Nanobody variants against Leucine-rich repeat and death domain-containing protein 1

The starting design is a 114-residue nanobody modelled against Leucine-rich repeat and death domain-containing protein 1 from Galloanserae, possibly a single domain of it. All structures and binding effects here are model predictions, and experiments might show something different.

Target sequence: LVCLRELDISHNAVKEMPESIGELEYLVHLIANNNDISQLPKSITSLRNLQHLDLSENRLKSLPAGLHHLHMLKDINFDGNSLSEPLQDLCRGKQLYPILCYLESANERD

Starting nanobody: QVQLQESGGGLVQAGGSLRLSCAASGSGFRFDVSGWYRQAPGKQREFVAISNRKRTRYAGSVKGRFTISRDNAKNTVYLQMNSLEPEDTAVYYCNVILRRREYWGQGTQVTVSA

The two are predicted to dock like this:
């Protein structure tokens, strides 16, 4: 299972994504839209091969700042969550770089 | 509060250049993120160029033709647009983020004729 390249858990009632998700080192697609996820585990930033991340229609209030380290990302979708502004506005266009640039700047203040 | 005013838009022939300016009210700001977005009629707003303290990124459609820059002494963000194409026609908006607050300008029209 650690060789898994795609994980699709969409359209379920998942409330938590376990920290063990970070062990899926080869994961390229993570499709988890339409669940009840309120927080992402910090280990998600260990998914160095991740290119596509869909967490739309969940209950996220924040994103891990370390997401800006995932250099393989090509697209992300966080629409339909409860992220605090300006982050939710930045997510509406599915615009990868505005989101990553903001997260990078916020991490520096911490 | 920060207020943004864009200028420099207008009508230009394809292949031409324009420089957009976005002046922020106040002095001495160090914005966390500065950027330019555009919206053509009937389409969603899309990012054009964005910069934070460490890096600058461009939309693929404008890379190599557009350059974002900043003059901190004037609290002004610029977008130099070269080799303009009719597809660049849109209202261009300046956007900045300071202390987790997002600020938008009113927009300036850029029209590129064939």
């Amino acid at each position: 299972l650690v060789c898994l390249r795609e994980l699709d858990i969409s359209h379920n009632a998942v409330k938590e994504m376990p920290e063990s998700i970070g062990e899926l080192e080869y994961l390229v697609h993570l499709i988890a839209n339409n669940n009840d996820i309120s927080q992402l585990p910090k280990s998600i930033t260990s998914l160095r091969n991740l290119q596509h991340l869909d967490l739309s229609e969940n209950r996220l209030k924040s994103l891990p700042a370390g997401l800006h380290h995932l250099h393989m990302l090509k697209d992300i979708n966080f629409d339909g969550n409860s992220l605090s502004e300006p982050l939710q506005d930045l997510c509406r266009g599915k615009q990868l770089y505005p989101i990553l640039c903001y997260l990078e700047s916020a991490n520096e203040r911490d | 509060q920060v207020q943004l005013q864009e200028s420099g838009g207008g009508l230009v022939q394809a292949g031409g250049s324009l420089r957009l300016s976005c002046a922020a009210s106040g002095s001495g700001f160090r914005f966390d993120v500065s950027g330019w977005y555009r919206q053509a009629p009937g389409k969603q707003r899309e990012f054009v160029a964005i910069s934070n303290r460490k890096r600058t990124r461009y939309a693929g459609s404008v890379k190599g033709r557009f350059t974002i820059s900043r003059d901190n002494a004037k609290n002004t963000v610029y977008l130099q647009m070269n080799s303009l194409e009719p597809e660049d026609t849109a209202v261009y908006y300046c956007n900045v983020i300071l202390r987790r607050r997002e600020y938008w300008g009113q927009g300036t029209q850029v029209t590129v004729s064939a």

Numbering runs sequentially along each chain, with no antibody scheme. The nanobody sits on the target's C-terminal region. Its Tyr37, Phe47, Ile50 and Arg57 gather around target Tyr97 and Pro98, while its Val33 and Ile97 meet target Tyr102. Salt bridges join binder Asp32, Arg45, Lys54, Arg55 and Arg100 to target Arg109, Asp89, Glu108, Glu104 and Asp110, respectively. Binder Glu102 lies near the target's similarly charged Glu85 and Asp89.

The first mutant is I50P+K54F+R57Y, and predicted affinity increases. In CDR2, Pro50 adds packing on target Cys101, and Phe54 stays against target Glu104 and Glu108 without the lysine's salt bridge. Where Arg57 met only target Tyr97, Tyr57 also covers Leu100 and Cys101 and hydrogen bonds to Glu104. Fuller coverage of this helix may explain the gain, and the mutant becomes the current lead.

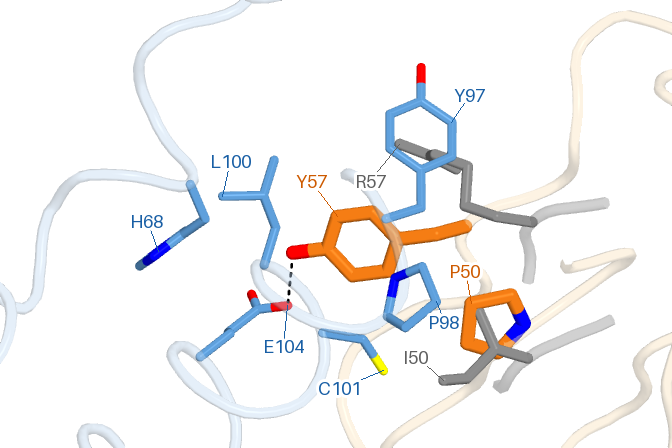
R57Y and I50P near target Tyr97, Cys101 and Glu104, with old side chains gray, new ones orange and target residues blue. Throughout, dashed lines are the polar contacts of just the one model drawn; only those that persist from model to model count as bonds in the text.

With R55Q+Y57F+Y58H, predicted affinity decreases sharply. Gln55 reduces the salt bridge with target Glu104 to a hydrogen bond, and Phe57 lacks the hydroxyl that bonded to the same glutamate. Weakening both links is a plausible cause, though His58, which like the tyrosine only grazes the target, could contribute.

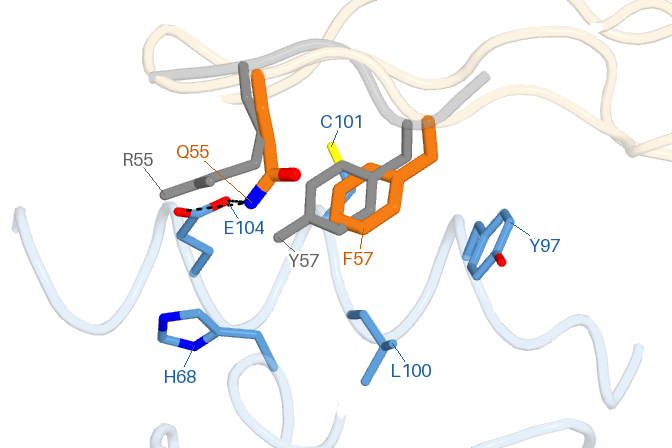
Y57F and R55Q beside target Tyr97, Leu100 and Glu104.

P50I+F54R+Y57F is expected to hurt. Arg54 forms a salt bridge with target Glu108, but Ile50 loses target Tyr97 and Cys101, and Phe57 loses Leu100 and the bond to Glu104. The new charge pair apparently cannot make up for these losses.

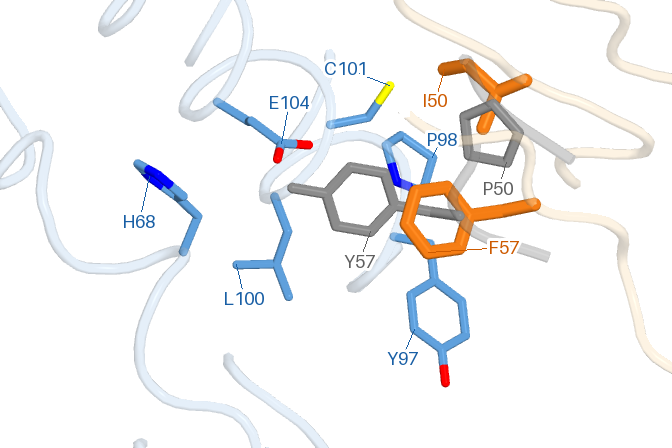
Y57F and P50I around target Tyr97, Pro98 and Cys101.

For D32H+P50A+N52S, predicted affinity decreases greatly, and the model cannot place the nanobody reliably. In the current lead, Asn52 hydrogen bonds to target Glu104 and the Cys101 backbone. A shorter serine may not reach both, but the new contacts are unknown.

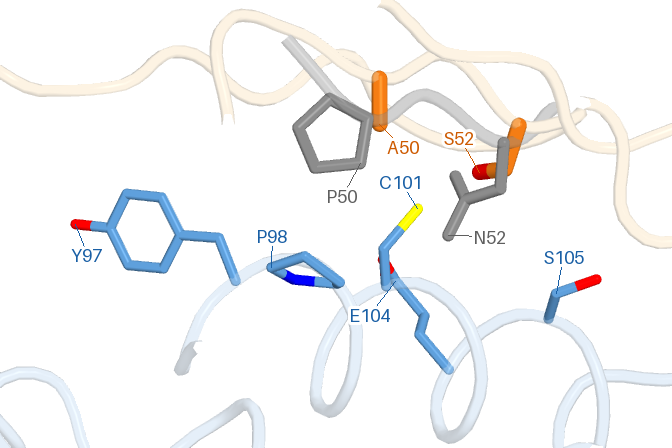
N52S and P50A laid onto the current lead's pose, near target Pro98, Cys101 and Glu104.

D32W+S51G+R55E is expected to hurt badly and leaves the binding geometry uncertain. Glu55 would put a negative charge where arginine paired with target Glu104, so repulsion is likely. The bulky Trp32 and flexible Gly51 may add to the cost.

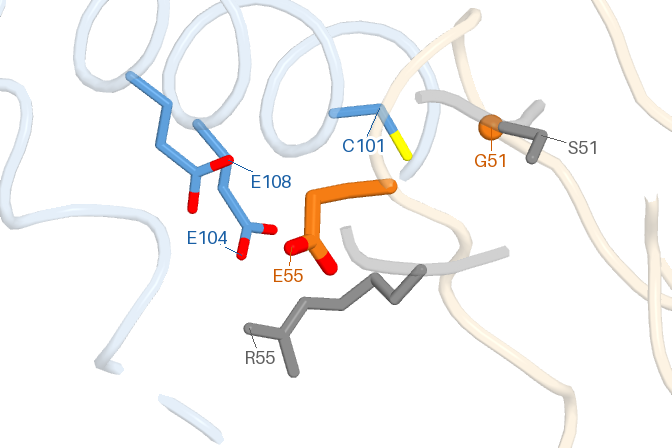
R55E and S51G near target Cys101, Glu104 and Glu108.

Next comes N52G+F54L+R100H, with a large decrease in predicted affinity. Gly52 gives up both of the asparagine's hydrogen bonds, Leu54 loses target Glu108, and binder Tyr57 lets go of target Leu100 and Glu104. New bonds, including one from His100 to target Tyr102, do not seem to compensate.

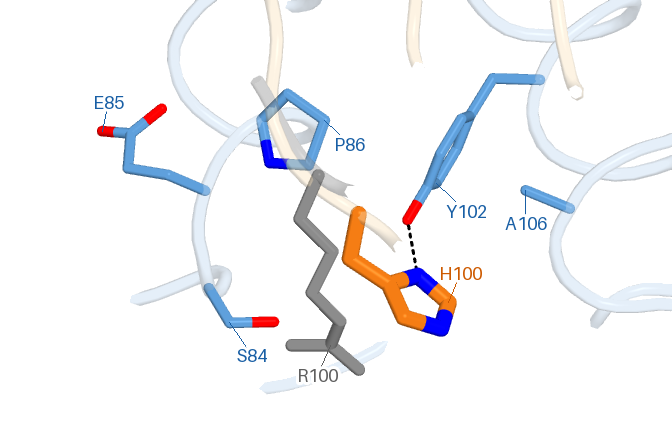
R100H near target Glu85, Pro86 and Tyr102.

Predicted affinity decreases steeply for F54W+I97V+R100N. Trp54 still lies on target Glu104 and Glu108, Val97 still meets target Pro86 and Tyr102, and Asn100 is as peripheral as the arginine has become. These similar contacts leave the loss unexplained.

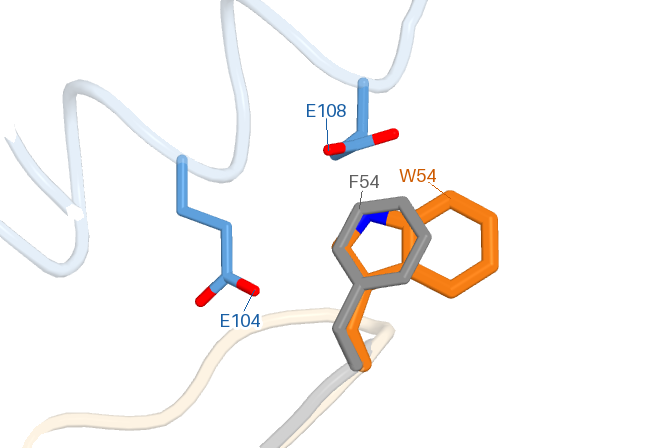
F54W beside target Glu104 and Glu108.

The mutant P50V+Y57T+R100N is expected to hurt. Val50 keeps the proline's partners and Asn100 bonds to target Tyr102, but the small Thr57 retains only target Tyr97. Losing the ring's reach to target Leu100, Cys101 and Glu104 is the likeliest cost.

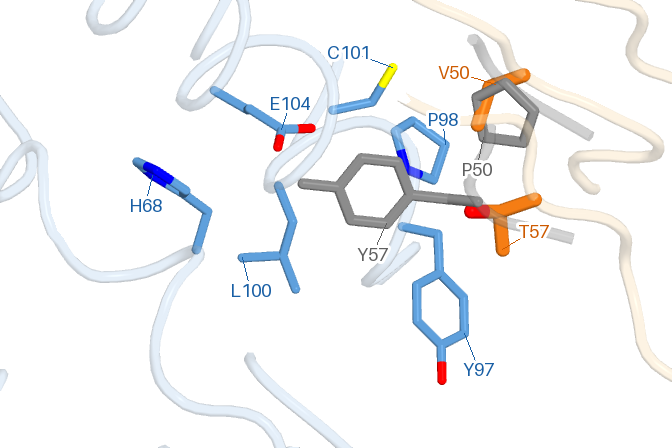
P50V and Y57T around target Tyr97, Leu100 and Cys101.

Under D32G+N52I+Y58F, predicted affinity decreases markedly, and no dependable pose emerges. Isoleucine cannot make the side-chain hydrogen bonds that Asn52 offers target Cys101 and Glu104. That suggests a need for the amide, although the other swaps may share the blame.

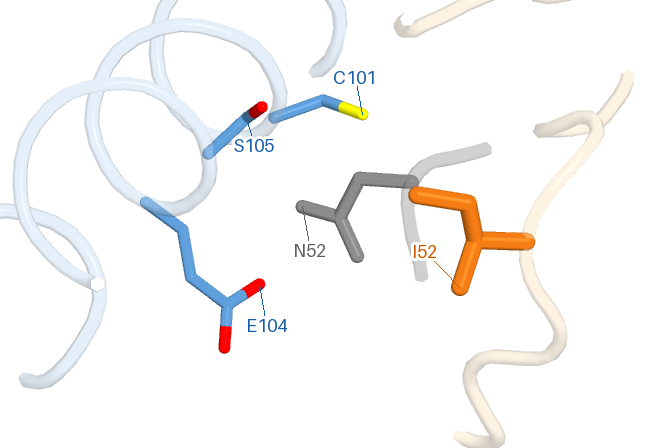
N52I laid onto the current lead's pose, near target Cys101, Glu104 and Ser105.

R53L alone is expected to hurt. Arg53 only brushes target Ser105, Glu108 and Arg109, and leucine keeps just a trace of the last contact. Binder Asp32 also loses its backbone bond to target Ser105. This charged edge may suit a long polar side chain better than a hydrophobic one.

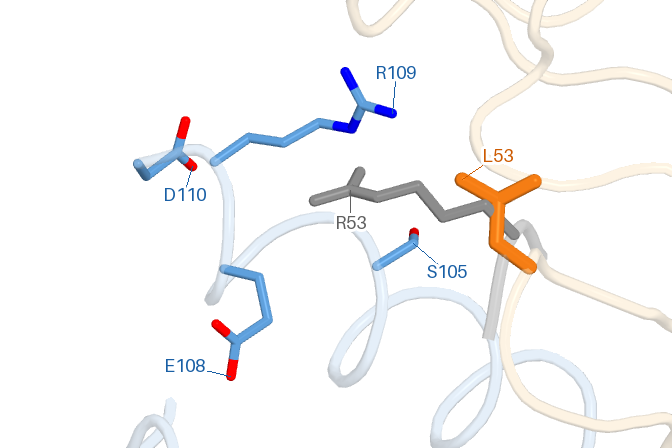
R53L near target Ser105, Glu108 and Arg109.

Predicted affinity decreases with R53P+R100Q+E102L. Leu102 packs on target Asp89 and removes a charge clash, while Gln100 stays marginal. Pro53 scarcely meets the target, and binder Tyr57 loses target Leu100, perhaps because proline constrains the CDR2 backbone.

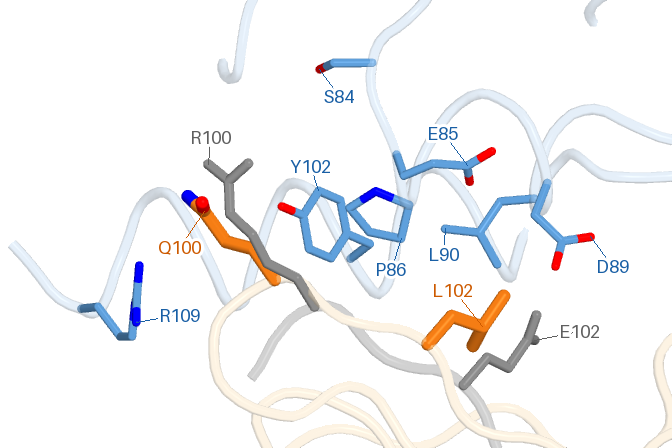
R100Q and E102L near target Pro86, Asp89 and Tyr102.

V33Y+R53D+R55K is expected to hurt considerably. Tyr33 adds contact with target Pro98 and Asp53 pairs with target Arg109, but Lys55 loses the salt bridge to target Glu104. Binder Arg30 also comes close to the positive target Arg109. Keeping a positive charge at position 55 may not be enough without arginine's reach.

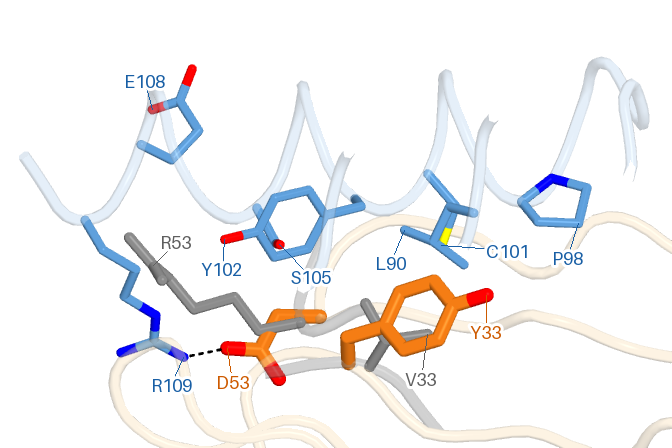
V33Y and R53D near target Pro98, Tyr102 and Arg109.

D32E+R55A+R100W brings a large decrease in predicted affinity, with no trustworthy placement. Alanine cannot replace the salt bridge from Arg55 to target Glu104, which may matter most, but the effects of Glu32 and Trp100 cannot be separated from it.

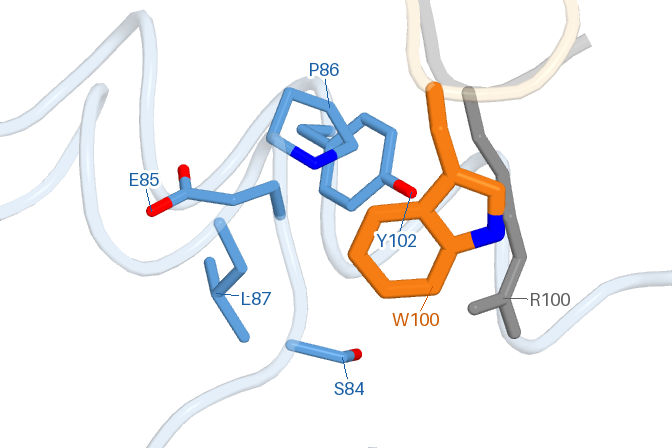
R100W laid onto the current lead's pose, near target Glu85, Pro86 and Tyr102.

On making P50I+Y57R+E102T, predicted affinity decreases strongly. Ile50 loses target Tyr97, and Arg57 gives up target Leu100, Cys101 and Glu104. Thr102 removes the clash with target Asp89, but undoing the CDR2 contacts probably outweighs that relief.

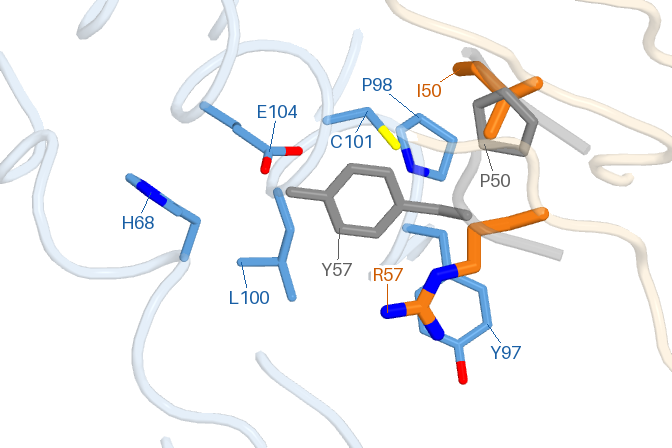
Y57R and P50I around target Tyr97, Pro98 and Glu104.

F54W+Y58N+R100G is expected to hurt severely, and the model settles on no clear pose. Of the replaced residues, only Phe54 packs firmly, on target Glu104 and Glu108. Both Trp54 mutants fare poorly, hinting that the larger ring fits badly, but neither isolates it.

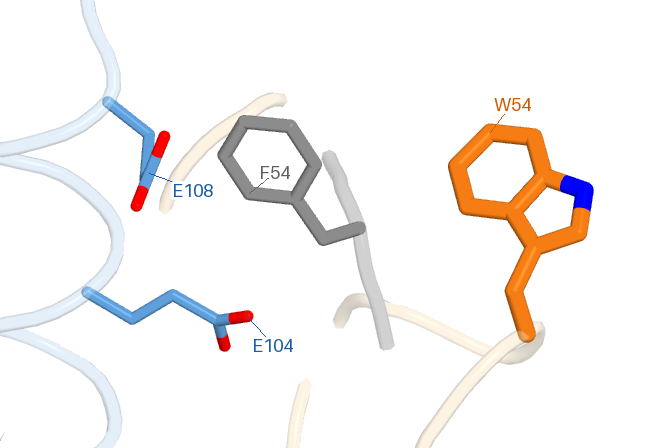
F54W laid onto the current lead's pose, beside target Glu104 and Glu108.

With the single swap E102S, predicted affinity increases. The CDR3 glutamate sat near the negative target Asp89, whereas serine packs against it and donates a hydrogen bond. Turning repulsion into attraction likely explains the gain. Binder Arg53 also picks up bonds to target Ser105, and this mutant becomes the current lead.

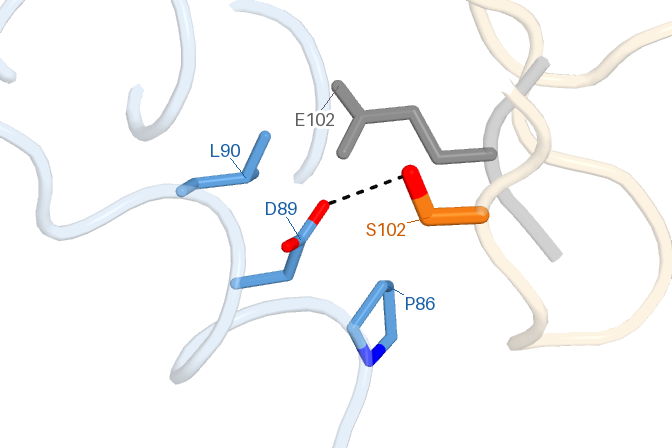
E102S near target Pro86, Asp89 and Leu90.

D32Q+R99N+R100D leaves predicted affinity about unchanged. Asp100 gains a hydrogen bond to target Tyr102, but Gln32 and binder Arg53 lose their bonds to target Ser105. Position 99 has no lasting contact either way. The changes may cancel, and the current lead stays.

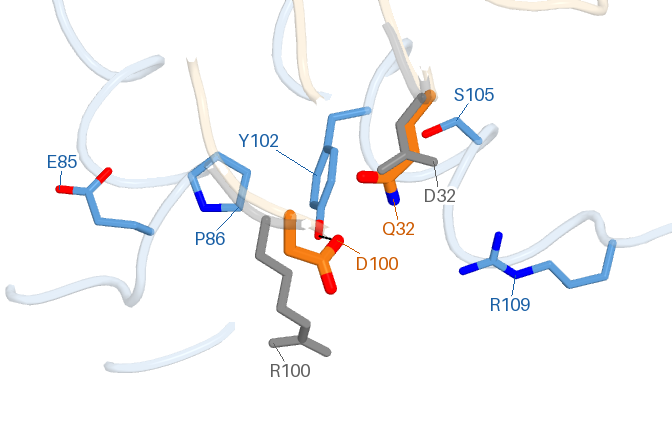
R100D and D32Q near target Tyr102, Ser105 and Arg109.

Y58D by itself is expected to hurt a great deal. Both tyrosine and aspartate hardly reach target Tyr97, so direct contact explains little. Binder Arg53 loses target Ser105 and Asp110, even as binder Asp32 pairs with target Arg109. Tyr58 may help hold CDR2 in shape.

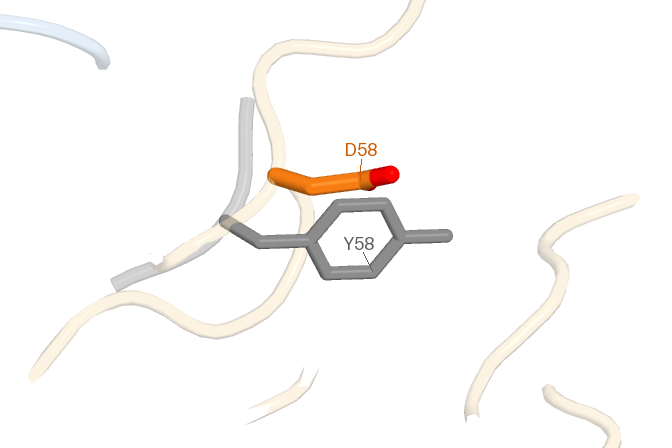
Y58D, with no target residue close enough to be drawn.

For D32Q+N95Y+R100D, predicted affinity increases. Gln32 again drops the bond to target Ser105, while Asp100 bonds to and packs on target Tyr102. Tyr95 lightly touches target Leu90 and Pro98, where asparagine had no steady contact. The framework contacts shift too, with binder Gln44, Arg45 and Phe47 engaging target Gly93, Asp89 and Leu90 as Tyr37 leaves target Pro98. Comparison with D32Q+R99N+R100D points to Tyr95, though the two mutants also differ at position 99. All three swaps are kept.

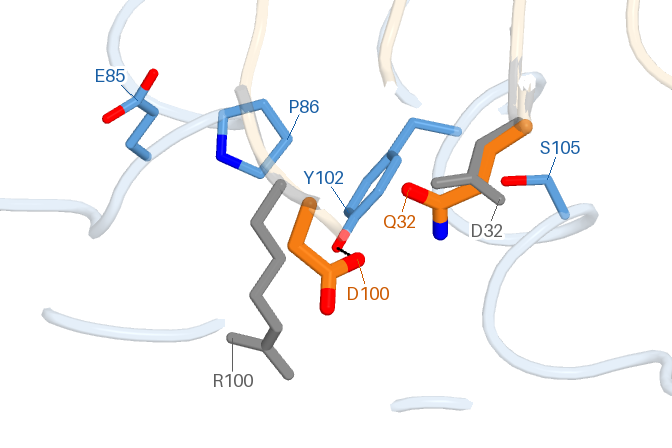
R100D and D32Q near target Pro86, Tyr102 and Ser105.

The best design overall is D32Q+I50P+K54F+R57Y+N95Y+R100D+E102S. Its predicted affinity is far above that of the start, and its interface is modelled with confidence.

Final nanobody: QVQLQESGGGLVQAGGSLRLSCAASGSGFRFQVSGWYRQAPGKQREFVAPSNRFRTYYAGSVKGRFTISRDNAKNTVYLQMNSLEPEDTAVYYCYVILRDRSYWGQGTQVTVSA

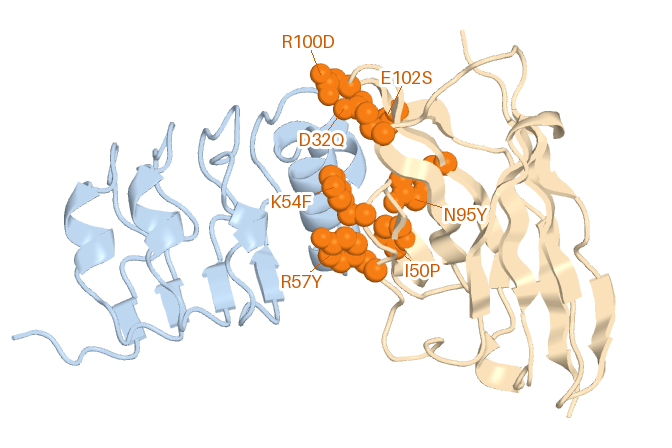
The final complex, with the target pale blue, the binder pale orange and side chains that differ from the start as orange spheres.

The predictions favor a binder that covers the target helix from Tyr97 to Ser105 and surrounds its Glu104 with polar partners. In CDR2, that means Asn52 for its amide, Arg55 for the salt bridge and Tyr57 for both ring and hydroxyl, supported by a compact Pro50 and by Phe54. Binder Val33, Phe47 and Ile97 supply hydrophobic packing across target Pro86, Leu90, Pro98, Cys101 and Tyr102. Near target Asp89, a small hydrogen-bond donor is preferred at binder position 102. Tyr95 and Asp100 are favored as part of a combination.

The same predictions argue against an acid at binder position 102, leucine in place of Arg53 and aspartate in place of Tyr58, each tested alone. Evidence from combined swaps also discourages replacing Asn52, Arg55 or Tyr57, or enlarging Phe54 to tryptophan. New salt bridges at the edge are not expected to make up for weakened contacts around target Cys101 and Glu104.